Side-chain changes in a minibinder against endoribonuclease YbeY

The target was the bacterial endoribonuclease YbeY, with this sequence: MREIDVQFATNDECPSETQIQHWALTALVQQKKNGALVIRVVDETEMTSLNYQFRKKNKPTNVLSFACQLPPSLKGDILGDIVICASVVAQEAKEQQKPIAAHWAHMVVHGVLHLLGHDHEKDDEATVMESEEVMILRELGFSDPYRVEHCDE

The starting minibinder had this sequence: SSKRLPPLSKEEGLALLEEIFDGLEEVARRRGLSAREVTRIYMEILRELFEYYPEFFLEHVLKARV

This is the structural model for those sequences.
């Protein structure tokens, strides 16, 4: 069972519910994982509050993932929640000169991989997680977000 | 903060969740709720409980990552 619930808690411009669900579902299918998750799209105020509450950082961030860490017997089919700040994603896409849809898809896929237990705190973990992200994004039709443009040398 | 109750220990919090989950599974079996319905109900219960016991959830239930 794969359940992706999208909640819009901001008037900022963002992709459609269907598009966000497609990106998250593609990640789950590629990872051969099932479960239920929520993707909540928020403004900077709500993101800053969450980032402070959970990480003690008094600033917004692009994405926060809240993986359910309950024992399997109490977890059921729940993977967790992903919270995405639409204005930060838009600002980053502009700064990095990326298509807005590509950056959004990356944030959604990144959040889903965290809910599935991927991490990037160690170098080997980061390499594996980034490789999985690139594979999923390629399936979605997006370029490698970690590749540096060679012609700038 | 308006809903916050005295903190639960890890053991008390897990025992509470076990009672809730077992009860929900029993009701689901008797009333024929689908796995989808049970999951949605349980997620809502967990979200509400977070407002009453934020310390338990922050420390033992949720892992925040960027």
């Amino acid at each position: 069972m794969r359940e992706i619930d999208v909640q819009f808690a901001t008037n900022d411009e963002c992709p459609s519910e269907t598009q966000i669900q497609h990106w998250a579902l593609t990640a789950l299918v590629q990872q051969k994982k099932n479960g239920a998750l929520v993707i909540r799209v928020v403004d900077e105020t709500e993101m800053t509050s969450l980032n402070y509450q959970f990480r003690k950082k008094n600033k917004p961030t692009n994405v926060l993932s809240f993986a359910c860490q309950l024992p399997p017997s109490l977890k059921g089919d729940i993977l967790g929640d992903i919270v995405i700040c639409a204005s930060v994603v838009a600002q980053e896409a502009k700064e990095q000169q990326k298509p807005i849809a590509a950056h959004w898809a990356h944030m959604v896929v990144h959040g889903v991989l965290h809910l599935l237990g991927h991490d990037h705190e160690k170098d080997d973990e980061a390499t594996v997680m980034e490789s999985e992200e690139v594979m999923i994004l390629r399936e979605l039709g997006f370029s490698d977000p970690y590749r540096v443009e060679h012609c700038d040398e | 903060s308006s809903k916050r109750l005295p903190p639960l220990s890890k053991e008390e919090g897990l025992a509470l969740l076990e009672e809730i989950f077992d009860g929900l599974e029993e009701v689901a079996r008797r009333r024929g709720l689908s796995a989808r319905e049970v999951t949605r109900i349980y997620m809502e219960i967990l979200r509400e409980l977070f407002e009453y016991y934020p310390e338990f959830f922050l420390e033992h239930v949720l892992k925040a990552r960027v």

All structures and changes in binding described here were computed predictions, and none was measured in the lab.

We begin with E18I, in the binder's first helix. The short version: predicted binding was worse. The glutamate had rested against L74 of the target, and the isoleucine did the same. A hydrophobic side chain beside a leucine might sound like a natural match, but it picked up no new partner, and the contacts did not explain the loss. The starting design remained the running best.

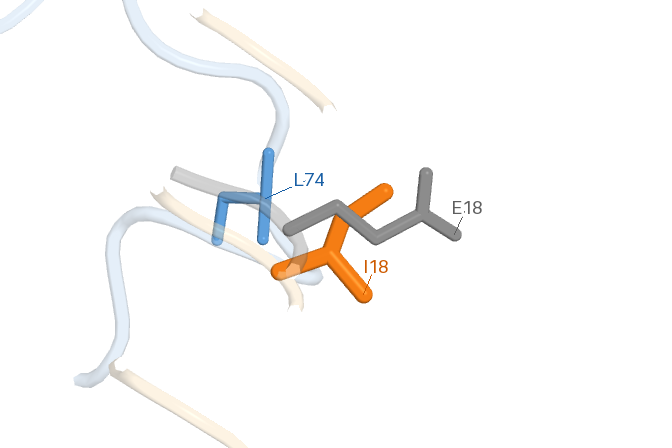
E18I beside target L74, with the old side chain in gray, the new one in orange and target residues in blue. In every panel, a dashed line is a polar contact in that particular model; the text follows the consensus of the predictions, so the two can differ.

The next step, Y42I in the second helix, was predicted to strongly disfavor complex formation. The tyrosine had lain against target I78 and made a hydrogen bond to the backbone of target L74. Isoleucine kept only the I78 contact. The missing bond was one possible cause, but so was shape: isoleucine is shorter and branches right beside the backbone, which may have suited this spot poorly. The mutation was dropped.

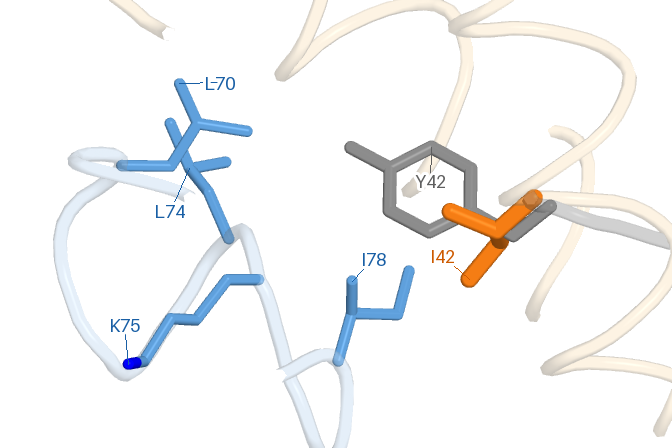
Y42I with target L70, L74, K75 and I78.

When introduced at the same position, Y42F impaired predicted binding to the target. Without the hydroxyl, the ring made no hydrogen bond to target L74, although it touched target L70, K75 and I78. Other contacts moved as well. Binder F21 reached target K75, binder T39 traded target M1 for A36, binder R36 shifted its packing from target E3 to D5, and binder R40 lost its salt bridge to E3. The cost may therefore have come from this wider rearrangement, and the starting design stayed in place.

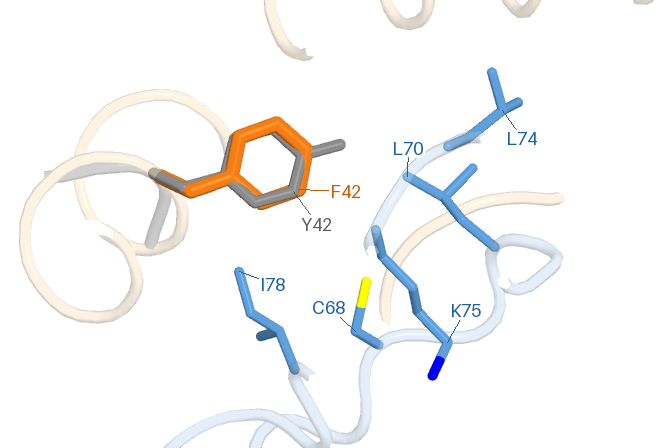
Y42F with target C68, L70, L74, K75 and I78, the old binder laid onto the new pose.

Back in the first helix, the binder was modified through F21M, and its predicted affinity held about steady. The phenylalanine had sat against target G76. Methionine only grazed target L74, while binder L17 gained a contact with that same leucine. The ring's contact with the glycine was apparently either minor or easily made up for. With no clear gain, the mutation was not kept.

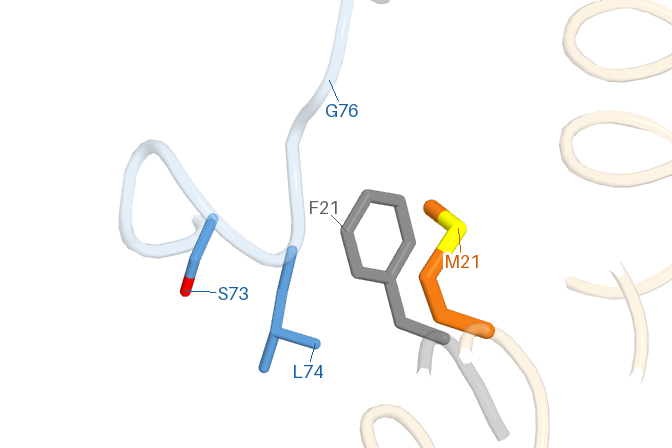
F21M near target S73, L74 and G76.

Carrying V61M in its third helix, the binder was predicted to bind far worse than the running best. Both valine and methionine made a backbone-to-backbone hydrogen bond with target Q69 and leaned on target L70, and the variant even added a contact between binder L14 and target P71. The contacts alone did not account for so large a drop. Perhaps a long, flexible side chain fitted less well than a compact one where the two backbones met. Valine stayed.

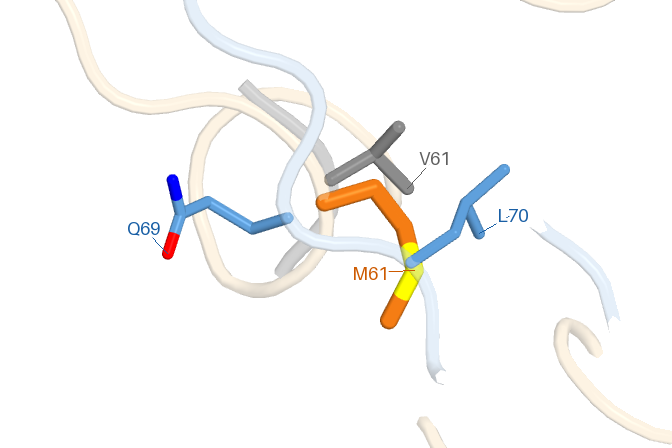
V61M with target Q69 and L70.

Then came L17I in the first helix: by prediction, a better binder than the running best. Leucine had touched only L70 of the target, whereas isoleucine touched both L70 and L74. The two side chains are the same size and differ in where they branch, so the likely benefit was a closer fit against this pair of hydrophobic target residues. The L17I design became the running best, and the following steps were built on it.

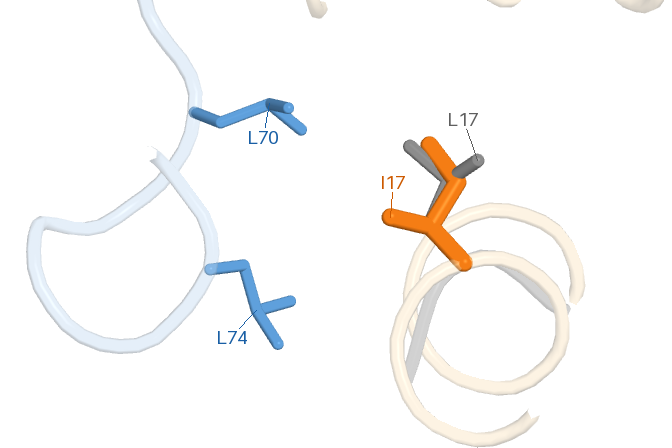
L17I with target L70 and L74.

The short version for R47A, in the second helix: essentially no change in predicted binding. The arginine had formed a salt bridge with target D81, and alanine made no lasting contact with the target. Salt bridges exposed to water often contribute little, because both charges are well solvated when apart, and that may have been the case here. The running best kept its arginine.

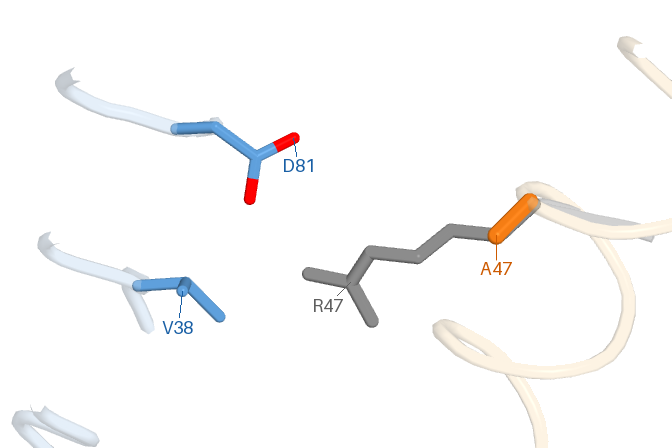
R47A with target V38 and D81.

T39F, also in the second helix, strongly disfavored complex formation in the prediction. Threonine had rested on target M1. The much larger phenylalanine lay against target I78, and the binder shifted on the target. Binder I17 lost both target L70 and L74, and binder R65 lost its salt bridge to target D119. The ring probably could not fit without displacing the binder, so one new contact came at the expense of others across the interface. It was not carried forward.

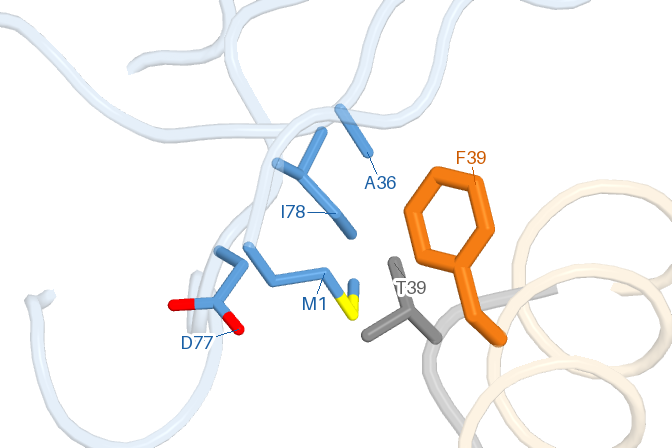
T39F with target M1, A36, D77 and I78.

When introduced into the first helix, E18D impaired modelled binding. Aspartate kept the negative charge and, like glutamate, touched target L74, so again the contacts offered no explanation. Taken with E18I, the result suggested that neither charge nor hydrophobicity alone was enough. Glutamate's reach, or its greater tendency to form a helix, may have mattered. It stayed in the running best.

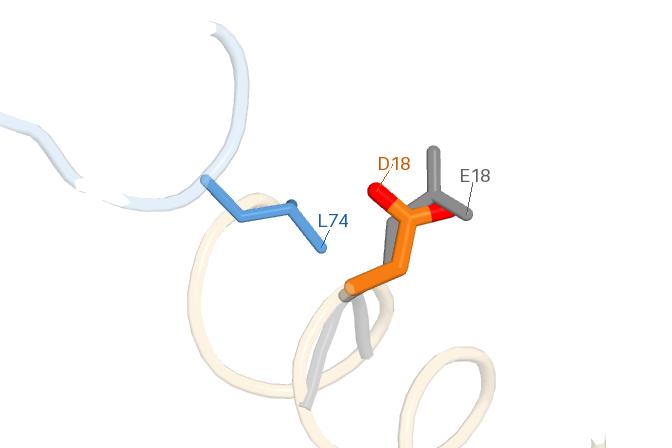
E18D beside target L74.

The next step modified the binder's strand through R65H, and its expected affinity held roughly level. Arginine had lain against target H114, hydrogen bonded to that residue's backbone and formed a salt bridge with target D119. Histidine gave up the salt bridge but still touched H114 and made its own hydrogen bond to it. Both kept the backbone pairing with target S65. That pairing and the H114 contact seemed to matter more than the charge. The mutation was not adopted.

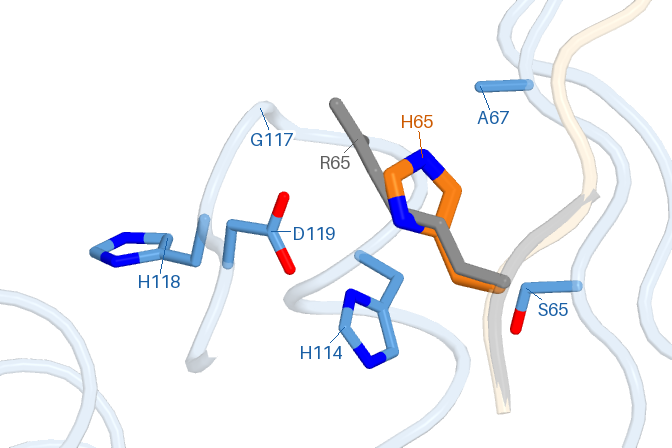
R65H with target residues including S65, H114 and D119.

Carrying F21V, the binder was predicted to bind much like the running best. In that design the phenylalanine lay against target L74, which the smaller valine hardly reached. As with methionine earlier, losing the ring made little difference, suggesting that this first-helix position bore little of the load. Phenylalanine was retained.

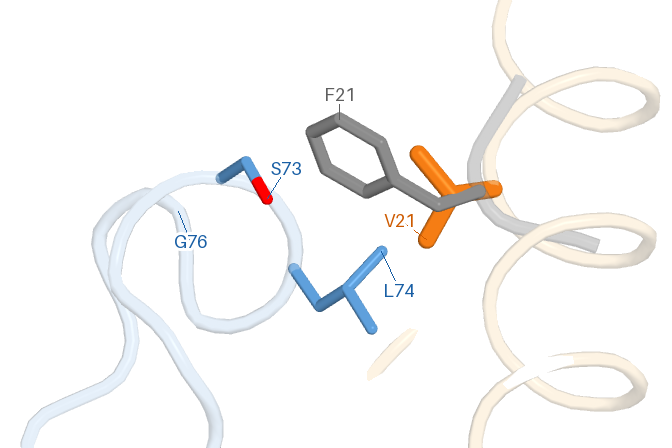
F21V near target S73, L74 and G76.

Next was V61N in the third helix: by prediction, a far poorer binder than the running best. Valine had supplied the backbone hydrogen bond to target Q69 and the packing against target L70. With asparagine, the binder could not be placed reliably on the target, so no new contacts could be read. A polar amide is plausibly a poor neighbor for leucine, although V61M had shown that being hydrophobic was not sufficient either. Valine stayed again.

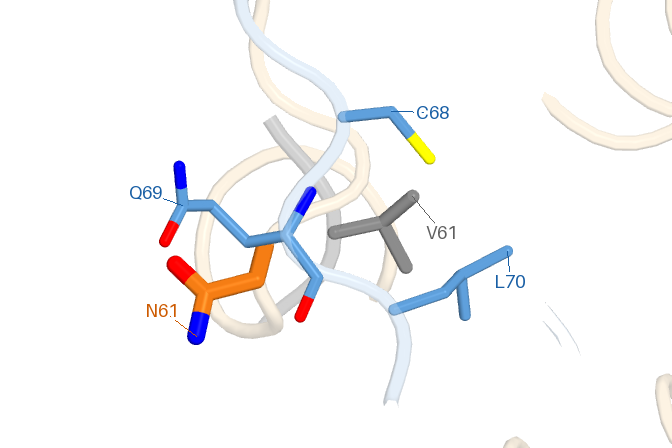
V61N with target C68, Q69 and L70, the variant laid onto the earlier design's pose.

The short version for L62M, in the binder's strand: about the same predicted binding. Leucine had touched target F54, and methionine reached both F54 and F66. Either hydrophobic side chain seemed to suit this aromatic patch, and the extra contact brought no evident reward. The running best was unchanged.

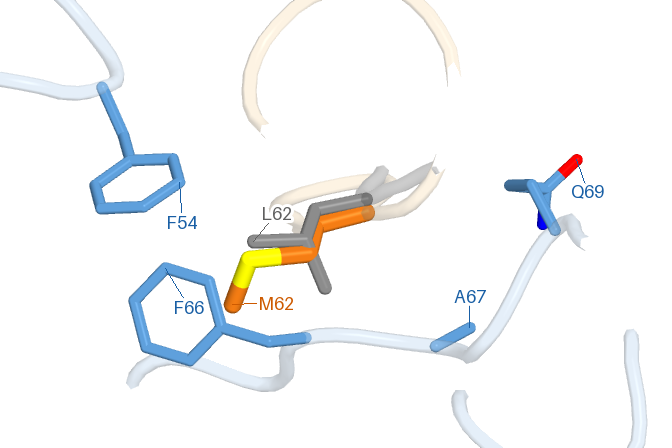
L62M with target F54, F66, A67 and Q69.

R36Y, in the second helix, was computed to disfavor complex formation. Arginine had both lain against target E3 and formed a salt bridge with it. Tyrosine preserved the packing but had no positive charge to offer the glutamate. This charge pair therefore appeared to matter more than the one between binder R47 and target D81, and the arginine was kept.

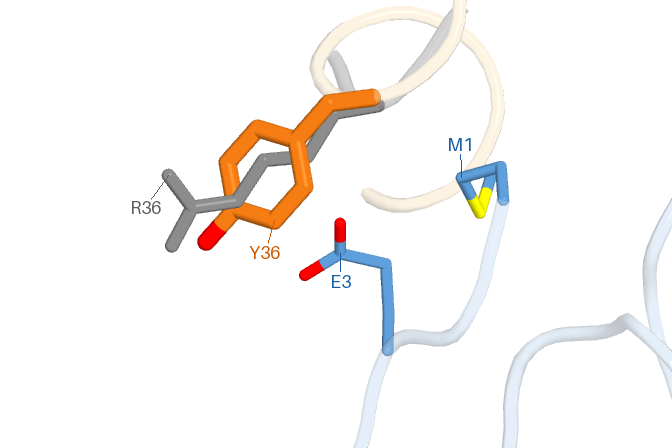
R36Y with target M1 and E3.

When introduced into the second helix, Y42K improved predicted binding to the target. Tyrosine had touched target L74 and I78 and hydrogen bonded to the L74 backbone, while lysine merely brushed I78. Elsewhere, binder L46 gained a contact with target L70 and binder F50 with target Q53, although binder I17 lost target L74. The tyrosine's hydrogen bond was evidently dispensable. A slender, flexible side chain may have let the helix settle in a way that rings and branched isoleucine did not, though Y42I and Y42F were tested without L17I. The design with L17I and Y42K became the running best.

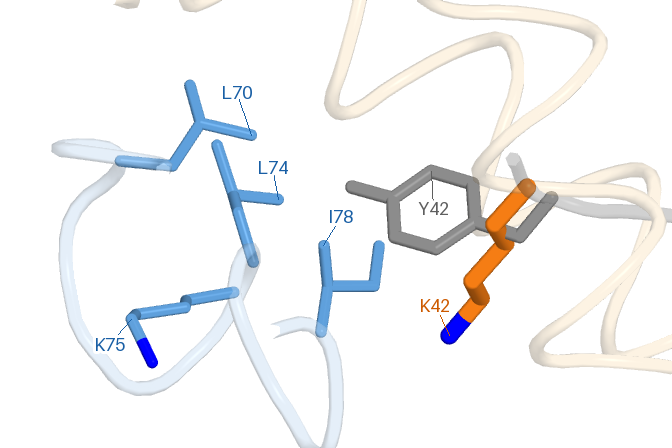
Y42K with target L70, L74, K75 and I78.

This new running best was then modified through R47A, and its predicted affinity held about steady. The salt bridge to target D81 disappeared as before, alanine found no stable partner, and this time binder I17 also lost its contact with target L70. A similar outcome in two backgrounds strengthened the inference that this salt bridge added little. The mutation was left out.

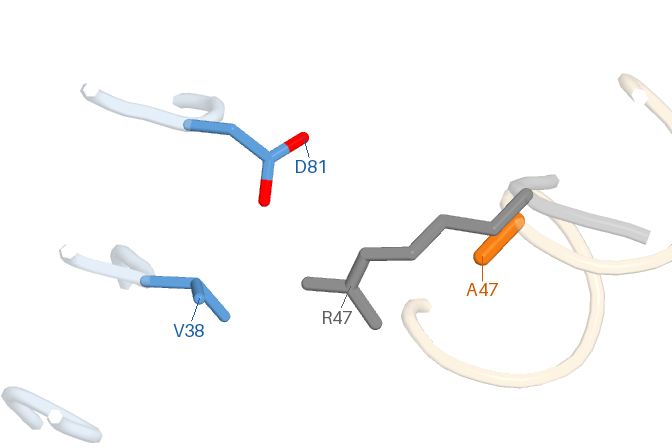
R47A with target V38 and D81.

Carrying V61I, the binder was expected to bind about as well as the running best. Isoleucine kept valine's backbone hydrogen bond to target Q69 and its contact with target L70. Unlike methionine or asparagine, it is both hydrophobic and branched next to the backbone, as valine is, which probably explained why it was tolerated. It offered no clear advantage, and valine remained.

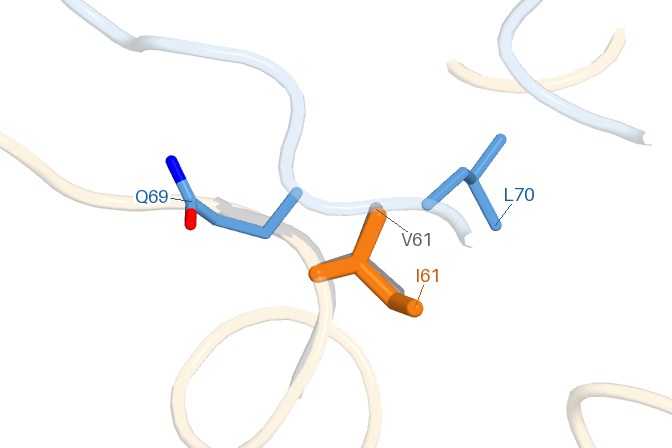
V61I with target Q69 and L70.

The best design overall thus carried L17I and Y42K. It had a confidently modelled interface and was predicted to bind far better than the start. Its sequence was: SSKRLPPLSKEEGLALIEEIFDGLEEVARRRGLSAREVTRIKMEILRELFEYYPEFFLEHVLKARV

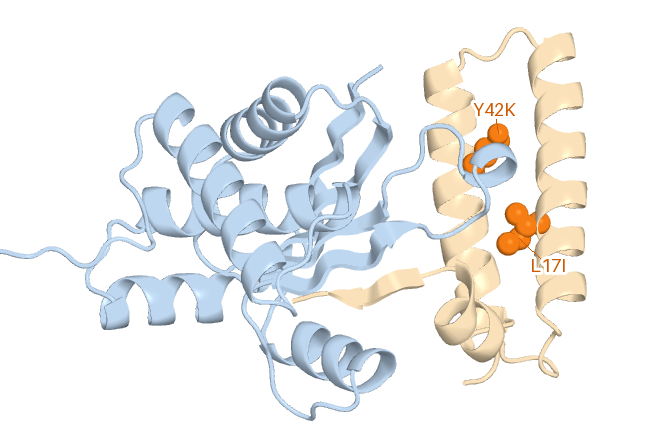
The whole final complex, with the target in pale blue, the binder in pale orange and the side chains changed by L17I and Y42K as orange spheres.

So what did this target want from a binder? The predictions favored well-shaped hydrophobic side chains against target L70 and L74. Binder position 61 did best with valine or isoleucine, and position 17 preferred isoleucine to leucine. Glutamate was the best residue tried at position 18. In the second helix, they favored arginine at 36 opposite target E3, the small threonine at 39 and the flexible lysine at 42, with binder L46 and F50 reaching the target nearby.

In the best model, binder residues 61, 63 and 65 paired backbones with target Q69, A67 and S65, hydrophobic side chains covered target F54 and F66, and the backbone of binder V66 hydrogen bonded to target H110, H114 and H120, although much of this was never varied. Binder positions 21, 47, 62 and 65 tolerated the replacements tried. The predictions argued against isoleucine or aspartate at 18, tyrosine at 36 and phenylalanine at 42, and most strongly against a bulky ring at 39, isoleucine at 42, and methionine or asparagine at 61.